# Mutating a nanobody against a winged helix-turn-helix regulator

The target was a winged helix-turn-helix transcriptional regulator from Actinomycetes.

Target sequence: MDAQALSARLAAIASPQRMRILSMLAGEALHVSELARRVQMSRALLYMHLQRLEEAGYVTGRLELSNDGKALKYFEIVPFDLTIDLATIVAAVRRSEDQQHSEEVQRSEESG

Starting nanobody, numbered sequentially along the chain: EVQLVESGGGLVQAGGSLRLSCVASGITIDDKHLAWYRQPPGNERDWVATIGTFSTFYADSVKGRFTVSRDNAKNTLYLQMNSLEPEDTATYYCWDPSDKIWGQGTLVTVSS

Every structure, and every verdict on whether binding rose, fell or held steady, was computed rather than measured.

## 1. Gly52Tyr and Phe57Leu

With Gly52Tyr and Phe57Leu in CDR2, predicted affinity fell far below that of the starting design, which remained the reference. Gly52 had grazed the target's Glu76, and Phe57 had rested on its Val78 and Pro79. The mutant could not be placed reliably. Tyrosine may have overfilled the space beside Glu76, or leucine may have been a poor substitute for a flat ring.

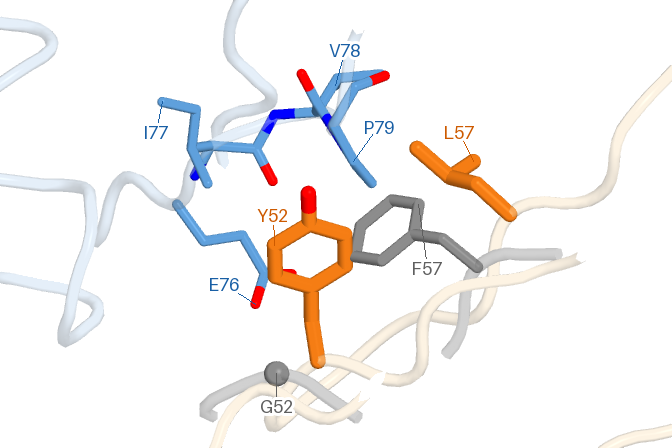
Phe57Leu and Gly52Tyr near target Glu76, Val78 and Pro79, with old side chains gray, new ones orange and target residues blue. Each close-up shows one of several predicted models, with close polar atoms joined by dashes; the text goes by what most predictions agree on, which may be fewer bonds.

## 2. Phe57Tyr and Asp99Asn

Phe57Tyr and Asp99Asn raised predicted affinity, and this mutant became the reference. Tyr57 kept the packing on target Val78 and Pro79 while also touching and hydrogen bonding to Glu76, although the binder's His33 and Ser55 each lost a hydrogen bond to that glutamate. His33 gained one to the target's Ala26 backbone. Position 99 in CDR3 had no stable contact either way, so the added hydroxyl was the likelier contributor.

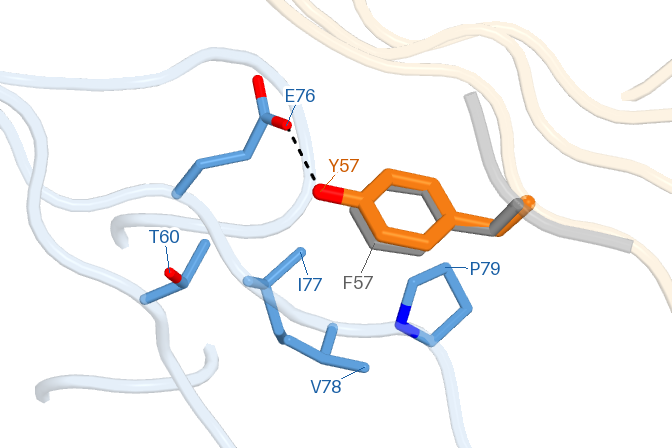
Phe57Tyr with target Glu76, Val78 and Pro79.

## 3. Gly52Asp and Phe54Leu

The mutant carrying Gly52Asp and Phe54Leu was far less likely to bind, by the model, and was dropped. It had no dependable placement. In the reference, Phe54 of CDR2 lay against target Ala29, Arg62, Glu64, Tyr74 and Glu76, a broad surface that leucine might cover poorly. Aspartate at 52 would also have brought a negative charge close to Glu76.

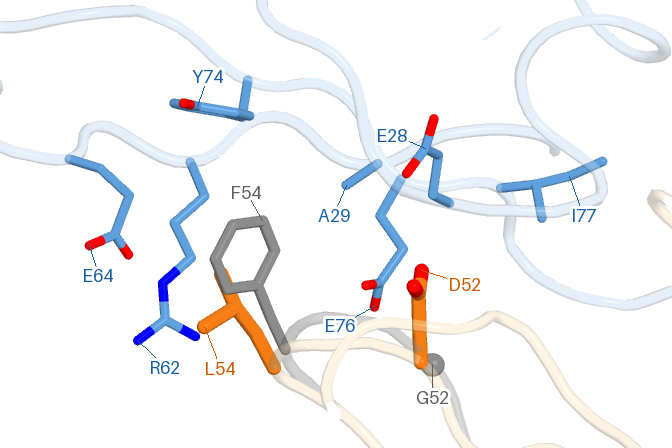
Phe54Leu and Gly52Asp overlaid on the reference pose, near target Arg62, Tyr74 and Glu76.

## 4. Gly52Ala and Pro97Gly

Predicted affinity rose with Gly52Ala and Pro97Gly, and both were carried forward. Ala52 packed against target Glu76, suggesting room for a methyl group where larger residues had fared badly. In CDR3, Gly97 only brushed the target's Ala26 and Gly27, whereas proline had pressed on Ala26. The binder's His33 gained a hydrogen bond to the target's Leu25 backbone, and framework Trp47 reached target Asp81. Either mutation could have allowed this adjustment.

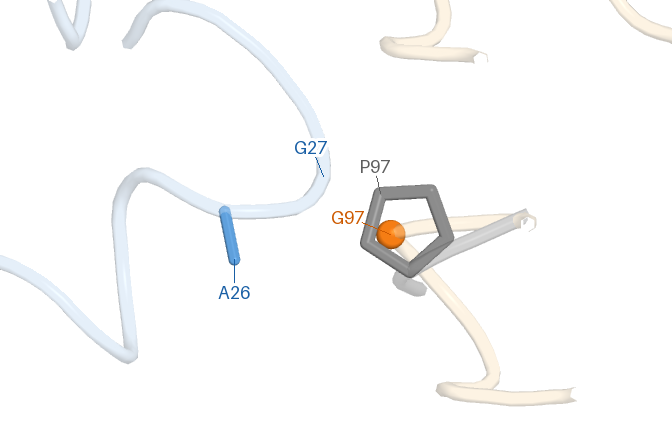
Pro97Gly beside target Ala26 and Gly27.

## 5. Asp31Asn, Trp95Asn and Gly97Thr

Together, Asp31Asn, Trp95Asn and Gly97Thr left predicted affinity about level, so the reference stood. All three positions were peripheral. Residue 31 in CDR1 still skimmed target Gly27 and Glu28, Asn95 lost tryptophan's faint touch on Ala26, and Thr97 just reached that alanine. The binder's Trp47 lost its packing on target Pro79 and its hydrogen bond to Asp81, with no evident net cost.

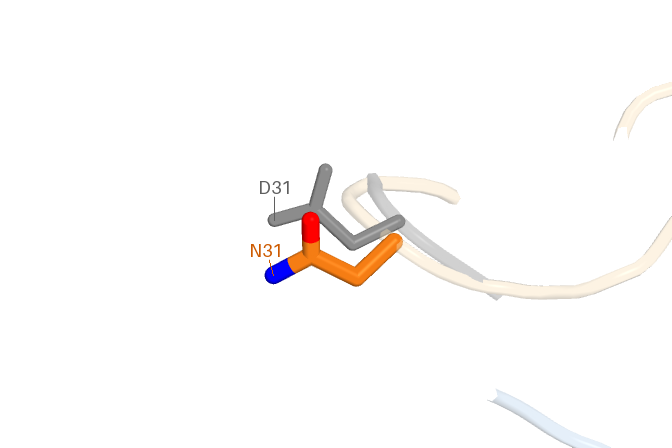
Asp31Asn, with no target residue near enough to be drawn.

## 6. His33Arg and Tyr57Ile

His33Arg and Tyr57Ile sent predicted affinity sharply down and were discarded. His33 in CDR1 had hydrogen bonded to the backbone of target Leu25, Ala26, Gly27 and Ala29. A long arginine might not fit against that stretch, while isoleucine lacked the ring and hydroxyl that Tyr57 presented to target Glu76. The model found no convincing pose to separate these explanations.

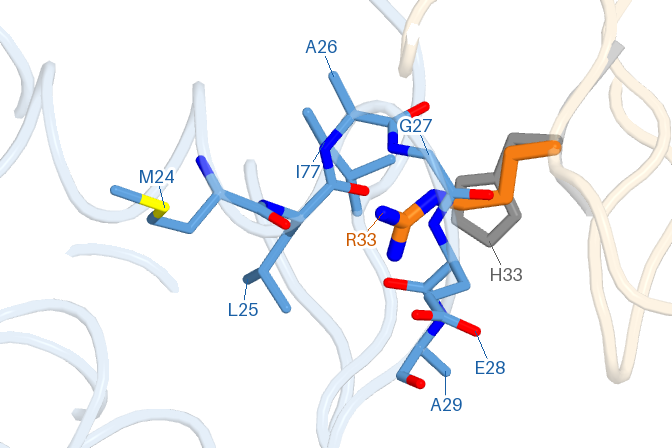
His33Arg overlaid on the reference pose, beside target Leu25 through Ala29.

## 7. Phe54Tyr and Ser98Pro

By the model, Phe54Tyr with Ser98Pro made binding much less likely, and the reference was kept. No trustworthy complex emerged. Ser98 in CDR3 had hydrogen bonded to the target's Gly27 backbone, and proline, which has no hydrogen-bond donor, could also have distorted the loop. Alternatively, the extra hydroxyl at 54 may have fitted badly among target Arg62, Glu64 and Tyr74.

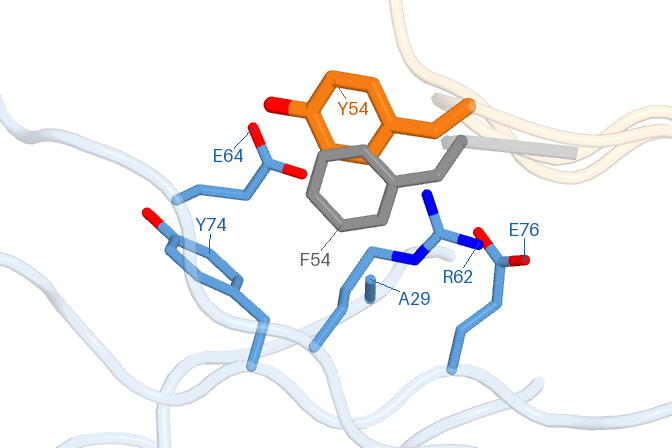
Phe54Tyr overlaid on the reference pose, among target Arg62, Glu64, Tyr74 and Glu76.

## 8. Lys32Leu and Tyr57Arg

Lys32Leu and Tyr57Arg produced a large fall in predicted affinity and were not retained. Leucine could not reproduce the salt bridge from CDR1's Lys32 to target Glu28. Arginine might in principle pair with target Glu76, but it probably suited nonpolar Val78 and Pro79 less well than tyrosine did. The mutant's position on the target was too uncertain to check this.

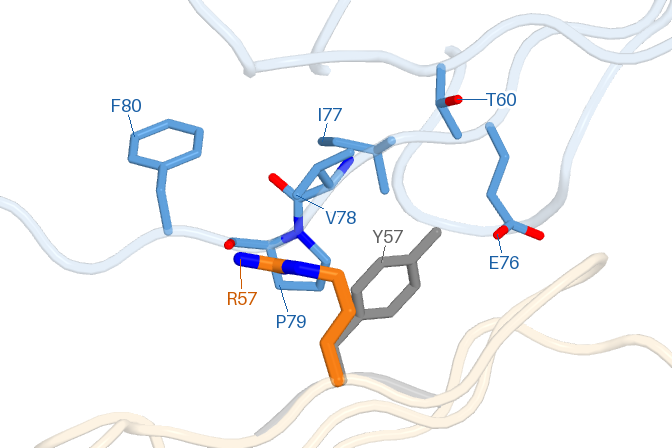
Tyr57Arg overlaid on the reference pose, near target Glu76, Val78 and Pro79.

## 9. Gly97Ala and Lys100Arg

Predicted affinity barely moved with Gly97Ala and Lys100Arg, leaving the reference in place. Ala97 packed on target Ala26, while Arg100 in CDR3 gave up lysine's marginal contact with Ser23. The binder's Ser98 lost its hydrogen bond to target Gly27. These changes either offset one another or mattered little.

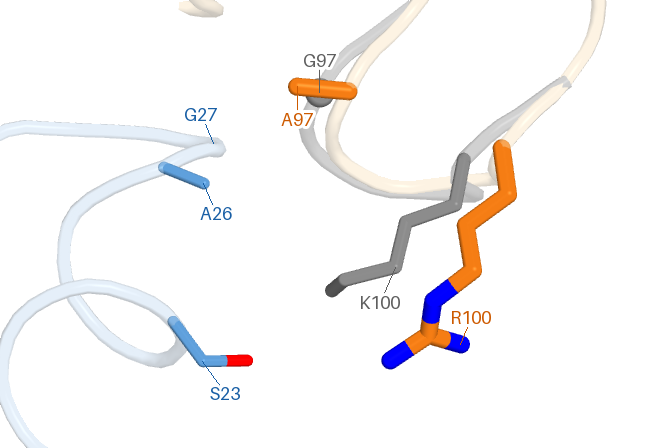
Gly97Ala and Lys100Arg with target Ser23, Ala26 and Gly27.

## 10. Asp31Gly and His33Asn

The Asp31Gly and His33Asn mutant was more likely to bind, by the model, and took over as the reference. Asn33 preserved the hydrogen bonds to the backbone of target Leu25, Ala26 and Gly27, losing the one to Ala29. Its compact amide seemed an adequate stand-in for histidine. The binder's Ser55 also lost a bond to target Arg62. New contacts did not explain the gain, though removing Asp31 may have eased repulsion from target Glu28.

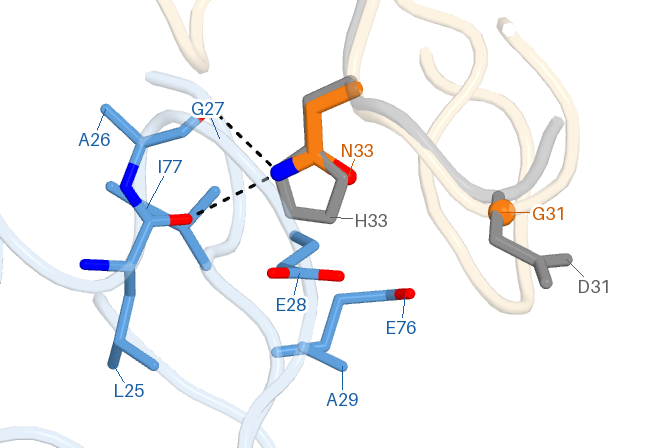
His33Asn and Asp31Gly beside target Leu25 through Ala29.

## 11. Asn33Thr and Phe54Ser

After Asn33Thr and Phe54Ser, predicted affinity dropped steeply, and neither was kept. The model could not settle on a binding arrangement. Serine removed the ring that had covered target Arg62, Glu64 and Tyr74. Threonine, though polar, is shorter than asparagine and branches near the backbone, so it may have missed the target's Leu25 and Ala26.

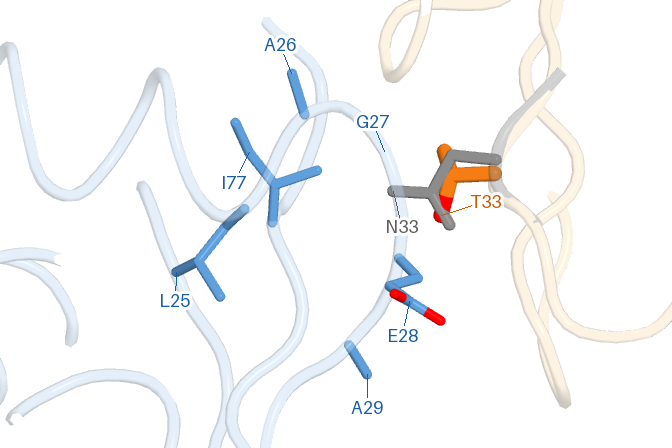
Asn33Thr overlaid on the reference pose, near target Leu25, Ala26 and Gly27.

## 12. Thr53Ser and Gly97Met

Thr53Ser and Gly97Met lowered predicted affinity, so the reference was unchanged. Ser53 in CDR2 kept threonine's packing on target Ala29 and its hydrogen bonds to Ala29 and Glu76. Met97 packed on Ala26, and the binder's Phe54 and Ser55 gained backbone hydrogen bonds, while Asn33 stopped packing on target Glu28. The contacts gave no clear cause, although methionine's bulk may have shifted the fit.

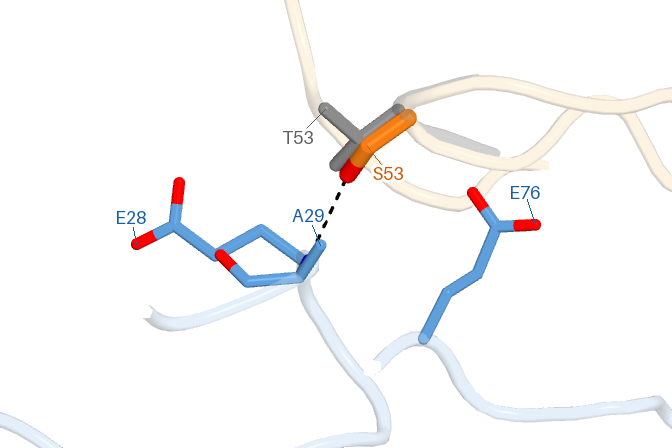
Thr53Ser with target Glu28, Ala29 and Glu76.

## 13. Tyr57Leu and Lys100Gln

Binding became far less likely, by the model, with Tyr57Leu and Lys100Gln, and the mutant was set aside. Leu57 still rested on target Val78 and Pro79 but lost both the packing and the hydrogen bond with Glu76. Position 100 merely traded a faint contact with target Ser23 for one with Ala26. This suggested that hydrophobic contact alone was not enough at 57.

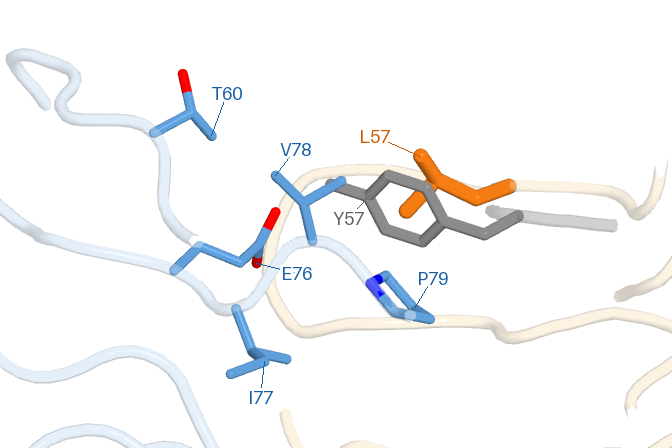
Tyr57Leu with target Glu76, Val78 and Pro79.

## 14. Lys32Thr and Asn33Phe

Lys32Thr and Asn33Phe cut predicted affinity severely and were rejected. Thr32 lost the salt bridge and packing with target Glu28. Phe33 kept the backbone-to-backbone bond with Gly27 and reached Ile77, but its ring could not hydrogen bond to the target's Leu25 and Ala26. Extra packing apparently did not repay the lost polar contacts.

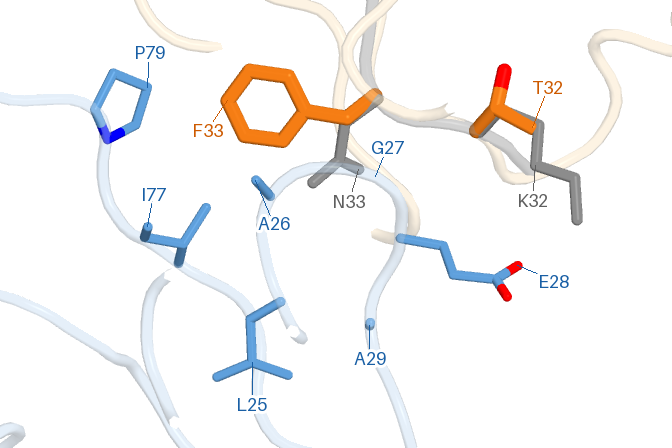
Asn33Phe and Lys32Thr near target Leu25 through Ala29 and Ile77.

## 15. Asn33His, Thr50Ser and Lys100Asn

Combining Asn33His, Thr50Ser and Lys100Asn increased predicted affinity and gave a new reference. The restored His33 hydrogen bonded to the backbone of target Ala26 and Gly27, though not Leu25, and now packed on Ile77 and Pro79. Ser50 in CDR2 stayed against Pro79, where its smaller size may have made room for histidine. Asn100 had no lasting contact. The binder's Lys32 lost its salt bridge to target Glu28, so that pairing appeared dispensable here.

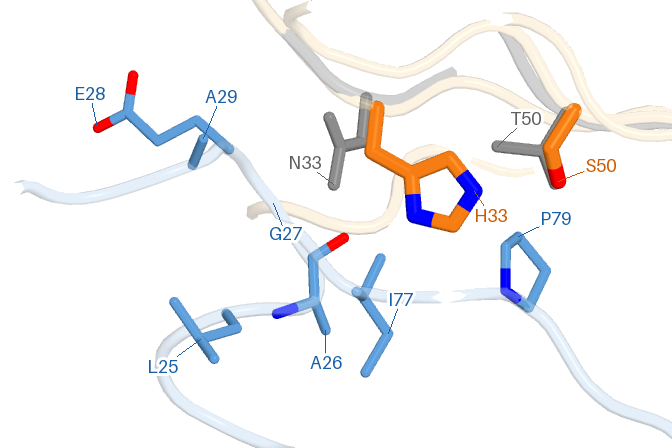
Asn33His and Thr50Ser with target Ala26, Gly27, Ile77 and Pro79.

## 16. Tyr57Phe and Gly97Val

Predicted affinity fell with Tyr57Phe and Gly97Val, and the reference held. Phe57 retained target Val78 and Pro79 but lost Glu76, again pointing to the value of the hydroxyl. Val97 packed on target Ala26 while the binder's His33 stopped packing on Ala26 and Ile77, so crowding may have contributed. The return of Lys32's salt bridge to target Glu28 did not compensate.

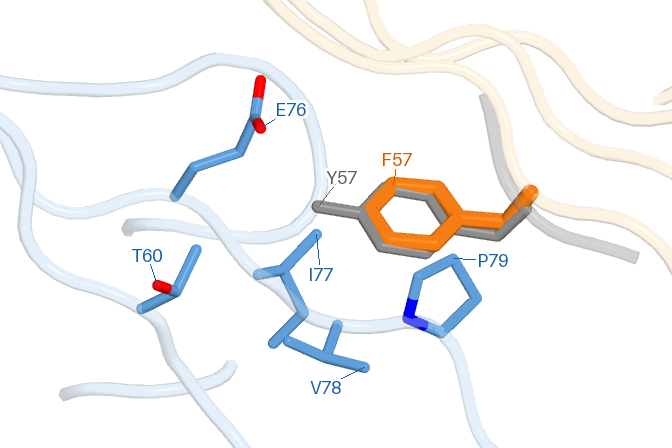
Tyr57Phe with target Glu76, Val78 and Pro79.

## 17. Thr53Tyr, Phe54Trp and Tyr57Leu

Thr53Tyr, Phe54Trp and Tyr57Leu together made binding much less likely, by the model, and were not adopted. Tyr53 lost the hydrogen bond to the target's Ala29 backbone. Trp54 left Glu64 but spread onto target Thr60, Gly61 and Phe75 and added a hydrogen bond to Glu76. Leu57 and the binder's Ala52 both stopped packing on that glutamate. Because Leu57 had already accompanied large losses, tryptophan's own effect remained uncertain.

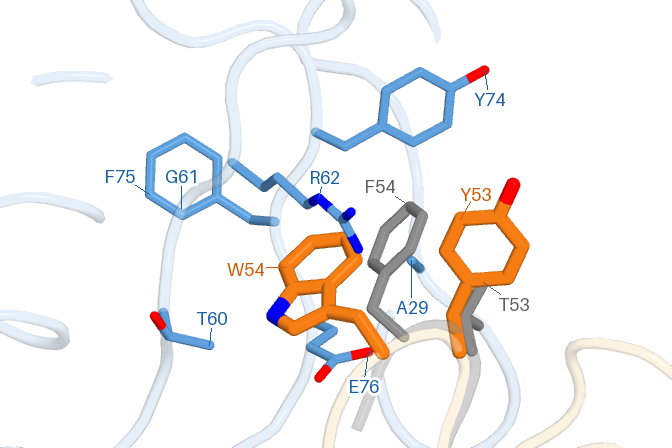
Phe54Trp and Thr53Tyr near target Ala29, Arg62, Tyr74 and Glu76.

## The final design and what the target favors

Mutant 15 was the best overall, with a confidently modelled interface and predicted affinity far above the start. It carried Asp31Gly, Thr50Ser, Gly52Ala, Phe57Tyr, Pro97Gly, Asp99Asn and Lys100Asn.

Final sequence: EVQLVESGGGLVQAGGSLRLSCVASGITIDGKHLAWYRQPPGNERDWVASIATFSTYYADSVKGRFTVSRDNAKNTLYLQMNSLEPEDTATYYCWDGSNNIWGQGTLVTVSS

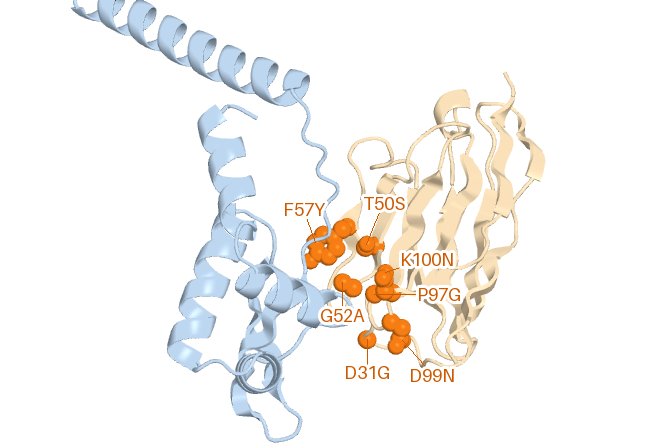
The final complex, with the target pale blue, the binder pale orange and side chains that differ from the start as orange spheres.

Although no mutation was tested alone, the predictions favored a binder that surrounded the target's Glu76 with CDR2. Tyrosine suited position 57, hydrogen bonding to that glutamate while covering Val78 and Pro79. Alanine fitted at 52, and Thr53 and Ser55 supplied further hydrogen bonds. Phe54 covered target Arg62, Glu64 and Tyr74, and every mutant that replaced it fared much worse.

At the target's Ala26 and Gly27, the predictions favored a compact hydrogen-bond donor at binder position 33, either histidine or asparagine. Lys32 beside target Glu28 and Trp47 against Pro79 and Asp81 completed the edges, while binder positions 31, 99 and 100 appeared more tolerant.

The choices to avoid, by the model, were tyrosine or aspartate at 52, aliphatic or charged residues at 57, and arginine, threonine or phenylalanine at 33. Proline at 98 was also suspect, and position 97 was best kept small, since methionine and valine added packing there but accompanied lower predicted affinity.